The SCP domain-containing protein studied here, from a eukaryote, offers a binder a mixed surface. Aromatic and aliphatic side chains on its strands ask for greasy contacts, while serines, an asparagine, a histidine and a glutamate close by ask for polar or charged partners. A binder must satisfy both without burying a polar group unpaired or crowding the fit. The starting point was an 84-residue helical minibinder that met the site mainly through its second and third helices. Every structure and every effect on binding described below was computed by a prediction model, and none was measured. Each mutant was built from the running best and compared with it.

Target sequence: MASTGKFHHRVNKSYGENLYAGSDSDKAVKTWYNEKNKYDYSRPGFSSATGHFTQLVWKSSKKIGIGMASSSGMTYVVANFYPAGNYISQFEENVS

Starting binder sequence: SREEIIREIKETIRESKEVIEELERKFKGKGPSEDDLLKGLKRSVKSKEEDLEEVEKMSEEEQEVFLDRARQYLRFLRLILKNQ

The predicted pose of the binder on its target:
């Protein structure tokens, strides 16, 4: 059994983020969540194709902050998650 | 190499901070939405910078993932700036 103190120390230091740019900010969360369709639960891990989904549902992330603004017909969204998710060794317990 | 990956991560973070400074100038006085976006962007880059000590201890695979995400973040910042 690995020491939980060492993993806890790594996990709880910083913010993660999901980013969106598009014409319709209402689609940001849906776009992130739809990456679930590509996630292979039999092989938990990080992929650039599923990273927005896994951060969105990361069990250990307790807080979310959202900033968004529009310019020239484009809307930009940043969502910050605290503590950060998507740590390679922690997908199985955090993504279900 | 691990040394090159870490150097690229640091450079990507440095460039991101430069773009954020430009965005701050462009967004000065614009309004609360732009302020909130900037706060989130700053939180993200600060977190990446604070993670550097731990990232140096990570496996090369983990470092490559961190670098790829940092590069995606920088591209996002540049997209925002381009459209100002």
């Amino acid at each position: 059994m690995a020491s939980t103190g060492k993993f806890h120390h790594r996990v709880n230091k910083s913010y993660g983020e999901n980013l969106y740019a598009g014409s319709d900010s209402d689609k940001a969360v849906k776009t992130w969540y739809n990456e679930k369709n590509k996630y292979d639960y039999s092989r938990p891990g990080f992929s650039s194709a599923t990273g927005h989904f896994t951060q969105l549902v990361w069990k250990s992330s307790k807080k979310i902050g959202i900033g968004m603004a529009s310019s020239s017909g484009m809307t930009y969204v940043v969502a910050n998650f605290y503590p950060a998710g998507n740590y390679i060794s922690q997908f199985e317990e955090n993504v279900s | 190499s691990r040394e090159e990956i870490i150097r690229e991560i640091k450079e990507t973070i440095r460039e991101s901070k430069e773009v954020i400074e430009e965005l701050e100038r462009k967004f000065k006085g614009k309004g609360p939405s732009e302020d909130d976006l900037l706060k989130g962007l700053k939180r993200s880059v600060k977190s990446k910078e604070e993670d550097l000590e731990e990232v140096e201890k990570m496996s090369e695979e983990e470092q490559e993932v961190f670098l790829d995400r940092a590069r995606q973040y920088l591209r996002f910042l540049r997209l925002i700036l381009k459209n100002q």

The first mutant, S33V+N83V, placed valines on helix 2 and near the end of helix 3. It was a far poorer predicted binder, so the start remained the running best. Binder Asn83 had hydrogen-bonded through its backbone to target Ser71 and Ser72, and through its side chain to target Tyr76. Val83 kept only the backbone bond to Ser72 and packed on Tyr76. Residue 33 touched target Ala69 before and after. Valine's inability to hydrogen-bond through its side chain probably contributed, though the two substitutions were not separated.

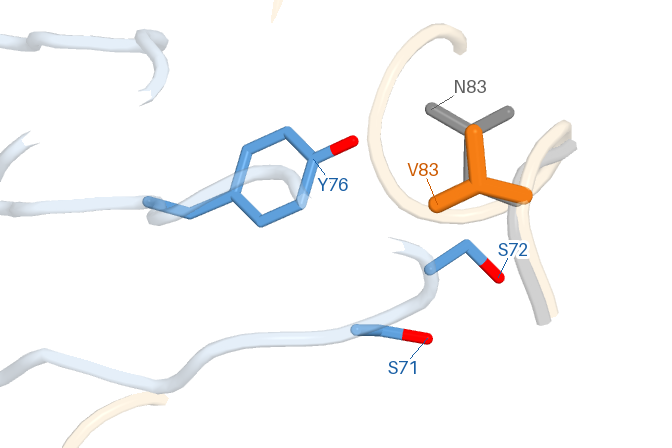
Close-up of N83V near target Ser71, Ser72 and Tyr76, with the old side chain in gray, the new one in orange and the target's residues in blue. Each close-up shows one of several predicted models, with close polar atoms joined by dashes; the description keeps to bonds found in a majority of the models.

L37K+L79K then exchanged two leucines, one on each helix, for lysines. Predicted affinity decreased greatly, and the running best stood. Binder Leu37 had packed on target Met68, Ala69, Tyr76 and Val78, but Lys37 kept only Ala69. Lys79 made just a slight contact with Tyr76, where Leu79 had packed. A likely reason is that a charged side chain is costly to place against a greasy surface.

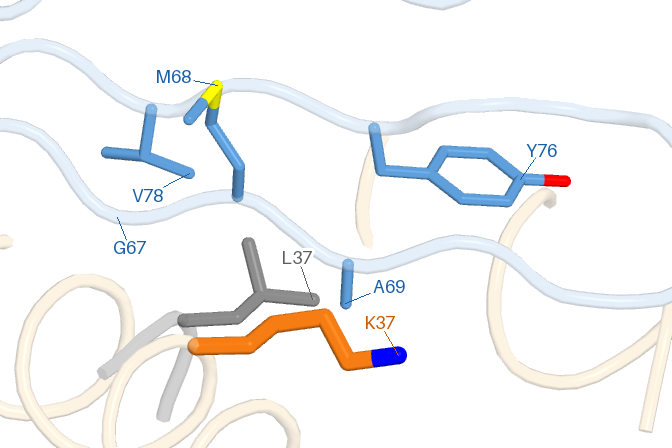
Close-up of L37K beside target Gly67, Met68, Ala69, Tyr76 and Val78.

Lower on helix 2, K48V+D51L replaced two charged residues with aliphatic ones. This was computed to be probably unfavorable, with some doubt, and was not carried forward. Binder Lys48 had formed a salt bridge with target Glu17, and Val48 found no lasting partner. Asp51 had hydrogen-bonded to target Ser14, whereas Leu51 merely packed on it. The loss of these polar pairings plausibly explains the decline.

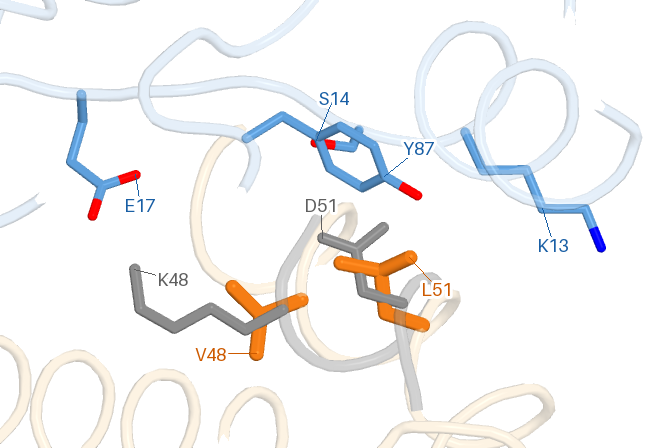
Close-up of K48V and D51L near target Lys13, Ser14, Glu17 and Tyr87.

V65A+Q84N shortened one side chain on helix 3 and another in the closing loop. Predicted binding was about unchanged, and the running best was kept. Binder Ala65 still packed on target Phe46 but lost Ile88, which Val65 had also touched. Asn84 preserved Gln84's hydrogen bond to target Ser71. The surviving contacts may be why so little changed.

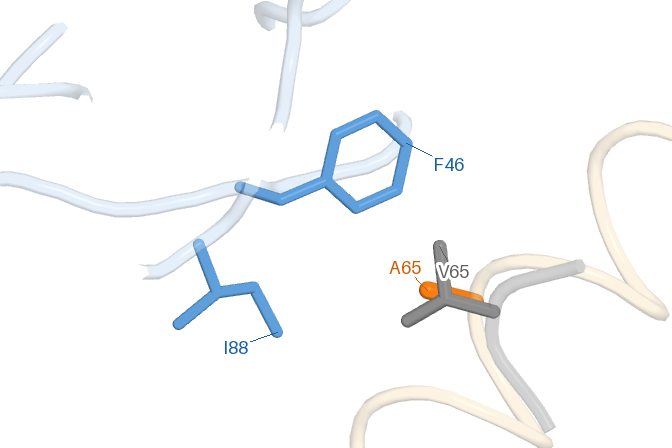
Close-up of V65A near target Phe46 and Ile88.

E64R+D68E, also on helix 3, reversed one charge and lengthened another acidic side chain. Again there was next to no predicted effect, and the mutant was set aside. Neither Glu64 nor Arg64 had a steady target contact. Asp68 had grazed target Ser48, and Glu68 touched Ser48 and Phe46 just as lightly. Residues with so little contact would be expected to matter little.

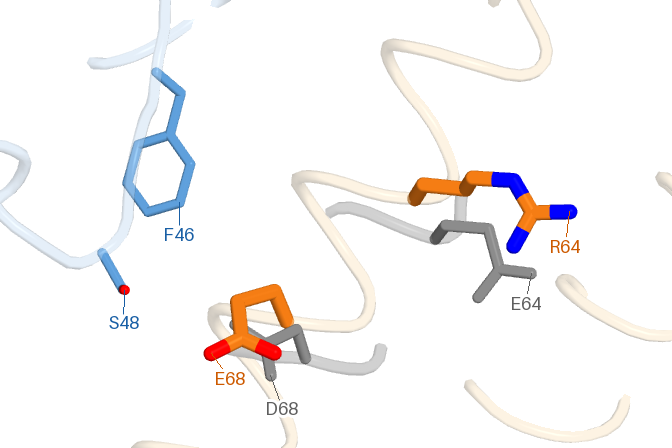
Close-up of E64R and D68E near target Phe46 and Ser48.

F76L+I80V trimmed two hydrophobic residues on helix 3. The mutant was a much poorer predicted binder and was dropped. Binder Phe76 had packed on target Leu19, Tyr20 and Tyr76, while Leu76 reached only Leu19. Val80 still packed on Tyr76, as Ile80 had. The smaller, non-aromatic leucine probably filled less of the space among these residues, although the pair was tested together.

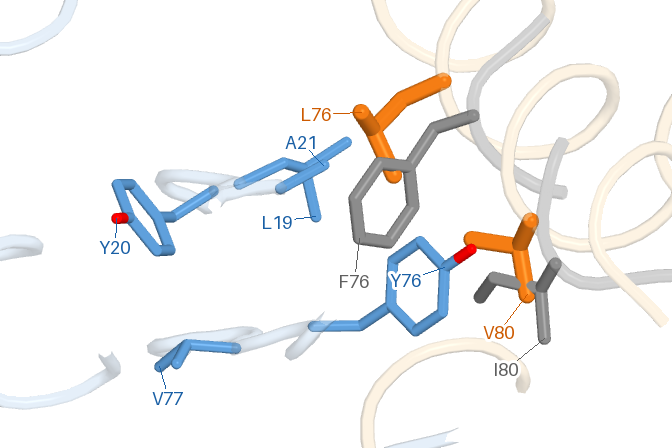
Close-up of F76L and I80V near target Leu19, Tyr20, Ala21, Tyr76 and Val77.

S47L+I80M put a larger greasy residue on helix 2 and a flexible one on helix 3. It was predicted to diminish binding severely, leaving the running best in place. Binder Leu47 still packed on target Ser14 and Tyr15, but Ser47's hydrogen bond to the backbone of Tyr15 was gone. Met80 kept its contact with Tyr76. Arg43, nearby on the binder, also lost its contacts with target Asn80. Leucine's lack of a polar group may account for part of the loss.

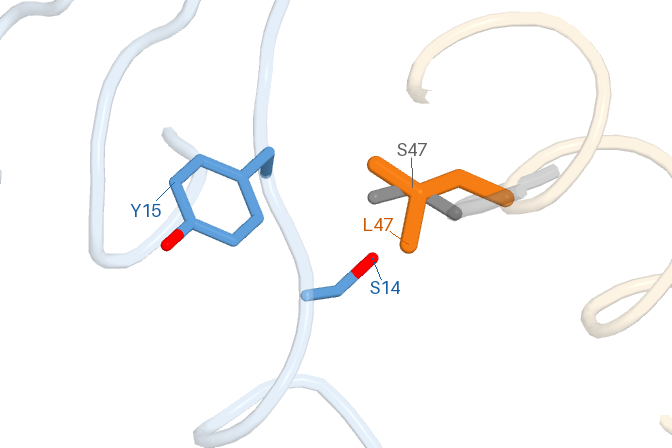
Close-up of S47L near target Ser14 and Tyr15.

With S44Q+D68H, a longer amide entered helix 2 and an aromatic ring entered helix 3. Predicted binding was plainly weaker, and the mutant went no further. Yet the contacts looked richer: binder Gln44 kept the hydrogen bond to target Asn80 that Ser44 had made and added one to the backbone of Gly16, while His68 packed on Phe46 and Ser48. Against that, binder Arg43 lost Asn80 and Arg69 lost Phe46. The added bulk may have disturbed these neighbors.

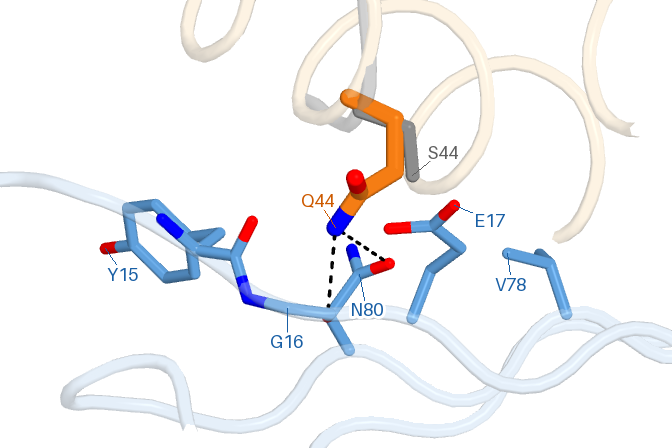
Close-up of S44Q near target Tyr15, Gly16, Glu17, Val78 and Asn80.

G40Q+S44R enlarged two neighboring positions on helix 2. The computed effect was strongly unfavorable, and the running best survived. Binder Gln40 gained packing on target Gly65, Ile66, Gly67 and Val78 and hydrogen bonds to Asn80. Arg44 gained a salt bridge with Glu17. Arg43, however, again lost Asn80. The contacts alone do not explain so large a drop, though crowding is one possibility.

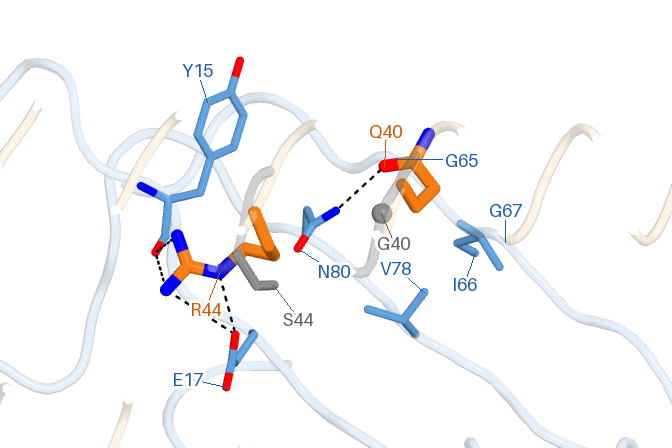
Close-up of G40Q and S44R near target Tyr15, Glu17, Gly65, Ile66, Gly67, Val78 and Asn80.

R69W+L79Q exchanged a charge for a large aromatic ring and a leucine for a polar amide, both on helix 3. This mutant was a better predicted binder and became the running best. Binder Arg69 had packed on target Phe46, whereas Trp69 packed on and hydrogen-bonded to Glu17. Gln79 still packed on Tyr76, as Leu79 had. Glutamine is polar but uncharged, which may be why it was accepted here, but the gain could not be assigned to either substitution.

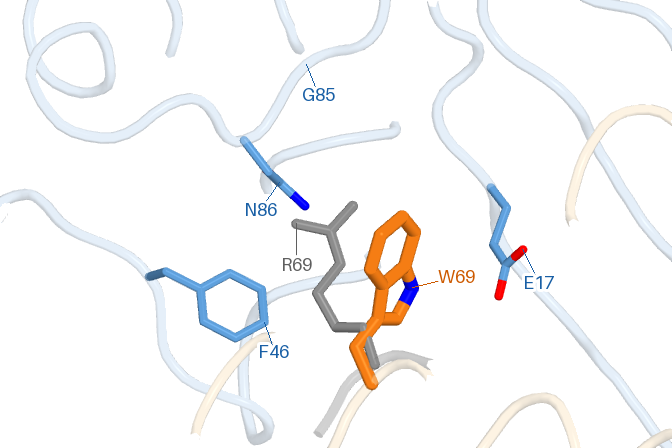
Close-up of R69W near target Glu17, Phe46, Gly85 and Asn86.

Built on that new background, S47T+F76D added a methyl group on helix 2 and an acid in place of an aromatic ring on helix 3. Predicted affinity decreased sharply, so the Trp69 and Gln79 design remained the running best. The whole binder shifted its pose. Binder Asp76 kept target Leu19 and hydrogen-bonded to His52, but lost Tyr20, Ala21 and Tyr76. Thr47 packed on Ser14 and Tyr15 without Ser47's hydrogen bond. A charged group is likely a poor stand-in for phenylalanine among hydrophobic neighbors.

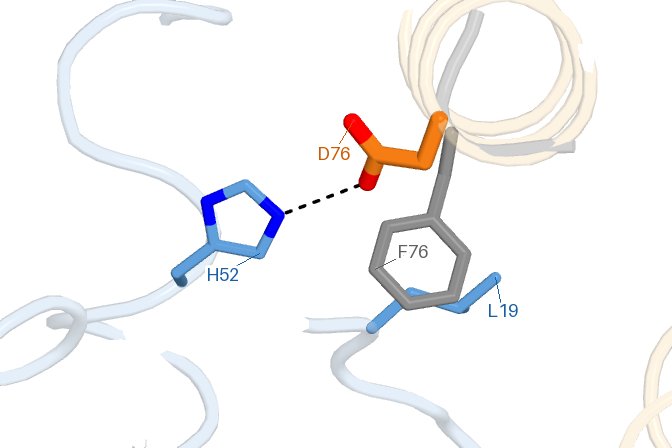
Close-up of F76D near target Leu19 and His52, with the old binder laid onto the new pose.

S44H+K57Q introduced an imidazole ring on helix 2 and removed a positive charge farther along it. The mutant was a far poorer predicted binder and was rejected. Before the change, binder Ser44 had hydrogen-bonded to target Glu17 and Asn80, and Lys57 had no steady contact. The model could not settle on a reliable placement for the mutant, so its new contacts cannot be read. Histidine's larger size is a possible cause.

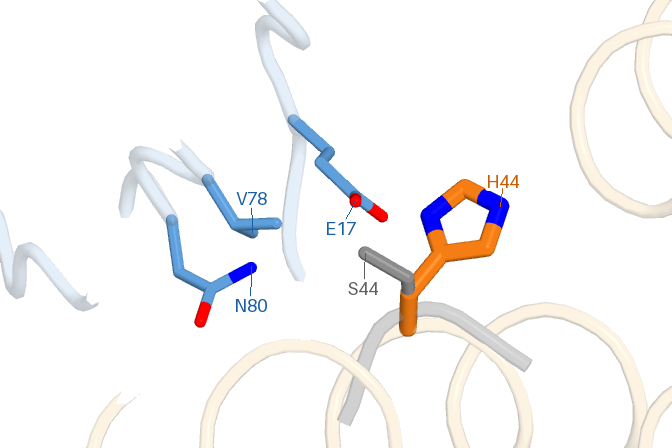
Close-up of S44H near target Glu17, Val78 and Asn80.

S44F+Q84V brought a bulky aromatic to the same helix 2 position and an aliphatic residue to the closing loop. Predicted binding was much weaker, and the running best was retained. Once more the placement was too uncertain to interpret. At stake were binder Ser44's hydrogen bonds to target Glu17 and Asn80 and Gln84's to Ser71. Neither phenylalanine nor valine can replace such bonds with its side chain, which may have hurt.

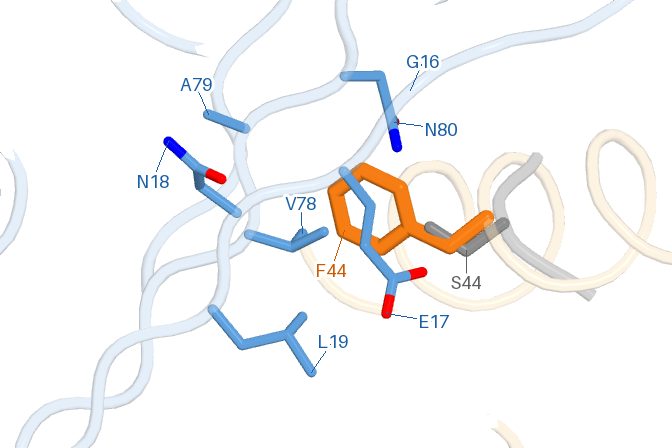
Close-up of S44F near target Gly16, Glu17, Asn18, Leu19, Val78, Ala79 and Asn80, with the variant laid onto the earlier design's pose.

S47G+I80E stripped the side chain from helix 2's serine and put an acid on helix 3. It was computed to be highly unfavorable and was not kept. Binder Gly47 only brushed target Ser14 and Tyr15, and the hydrogen bond to Tyr15's backbone vanished. Glu80 still packed on Tyr76. Glycine has no side chain to make that bond, but the new charge may also have contributed.

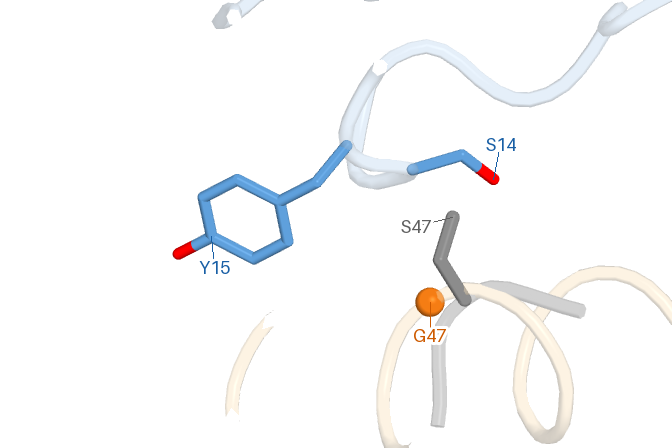
Close-up of S47G near target Ser14 and Tyr15.

S59G+N83I changed a loop residue and returned to the end of helix 3 with a branched aliphatic. It was predicted to diminish binding heavily, and the running best held. Residue 59 had no steady target contact either way. Binder Ile83 packed on target Ser71 and Tyr76 but lost all of Asn83's hydrogen bonds, to Ser71, Ser72 and Tyr76. Greasy packing apparently did not make up for them.

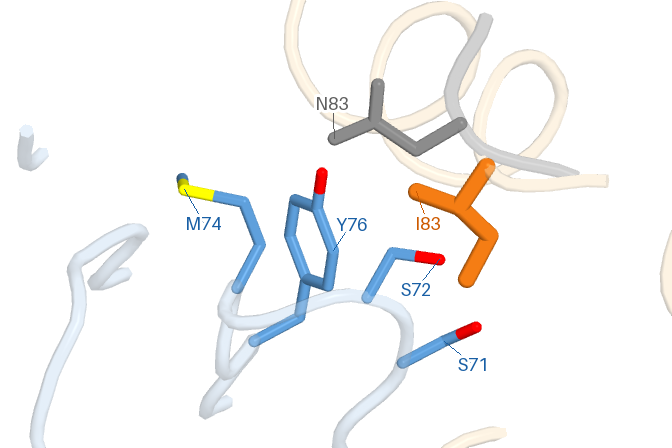
Close-up of N83I near target Ser71, Ser72, Met74 and Tyr76.

W69R+Q72E restored the starting arginine at position 69 and placed an acid one helical turn along, at 72. The pair was predicted to boost binding and replaced the running best. Binder Arg69 packed on target Phe46 again, and its side chain hydrogen-bonded to the backbone of Glu17. Glu72 packed on Leu19 and hydrogen-bonded to His52, where Gln72 had only skimmed Ser48. An acid can pair well with histidine, which may have helped, though the two substitutions were never tested apart.

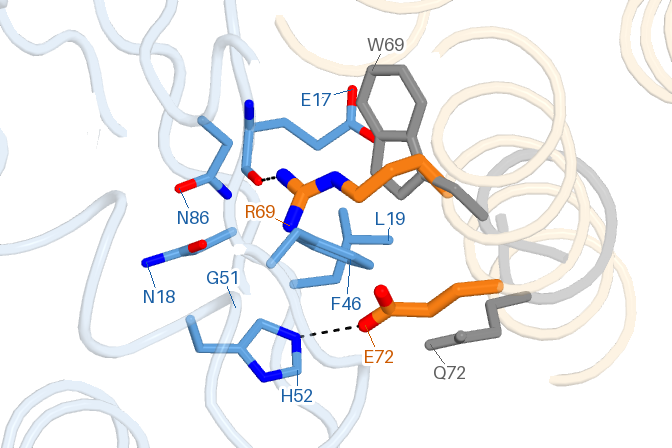
Close-up of W69R and Q72E near target Glu17, Asn18, Leu19, Phe46, Gly51, His52 and Asn86.

This last mutant was the overall best. It differed from the start only by Q72E and L79Q, and was a far better predicted binder.

Final binder sequence: SREEIIREIKETIRESKEVIEELERKFKGKGPSEDDLLKGLKRSVKSKEEDLEEVEKMSEEEQEVFLDRAREYLRFLRQILKNQ

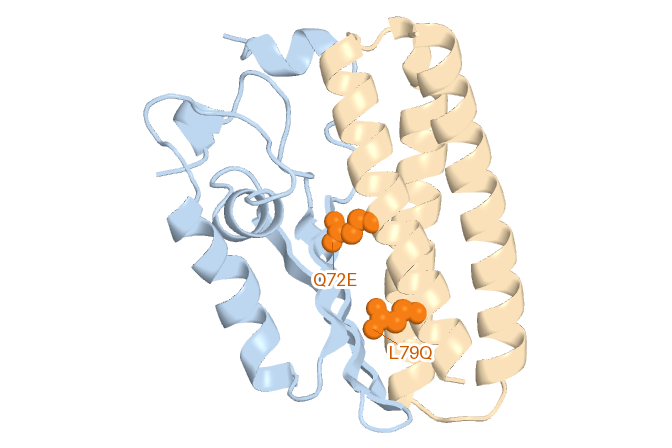
The whole final complex, with the target in pale blue, the binder in pale orange and the side chains that differ from the start as orange spheres.

Taken together, the predictions favored a greasy core ringed by specific polar contacts. In that core, binder Phe76 met target Leu19, Tyr20, Ala21 and Tyr76, and both leucine and aspartate there accompanied large losses. Leu37 served target Met68, Ala69, Tyr76 and Val78, a poor place for lysine. Position 79 was more permissive: glutamine appeared in both improved designs, while lysine appeared in a failed one.

Around the core, small polar residues did best on helix 2. At position 44, serine outranked glutamine, arginine, histidine and phenylalanine, even when the larger residues gained contacts. At 47, leucine, threonine and glycine all lost serine's hydrogen bond to target Tyr15's backbone. Asn83 was favored over valine and isoleucine for its hydrogen bonds. Lys48 and Asp51 seemed worth keeping for target Glu17 and Ser14, with less certainty. On helix 3, an acid at 72 suited target His52, and arginine at 69 suited Phe46 and Glu17.

Nearly all of these lessons come from paired substitutions, so they are leanings, not proofs. Ile80 shows why: valine, methionine and glutamate all kept touching target Tyr76 in failed mutants, but always beside a change at 47 or 76. The predictions advise against charge in the greasy core, bulk at 44 and aliphatics at 83. They also caution that more contacts need not mean stronger predicted binding.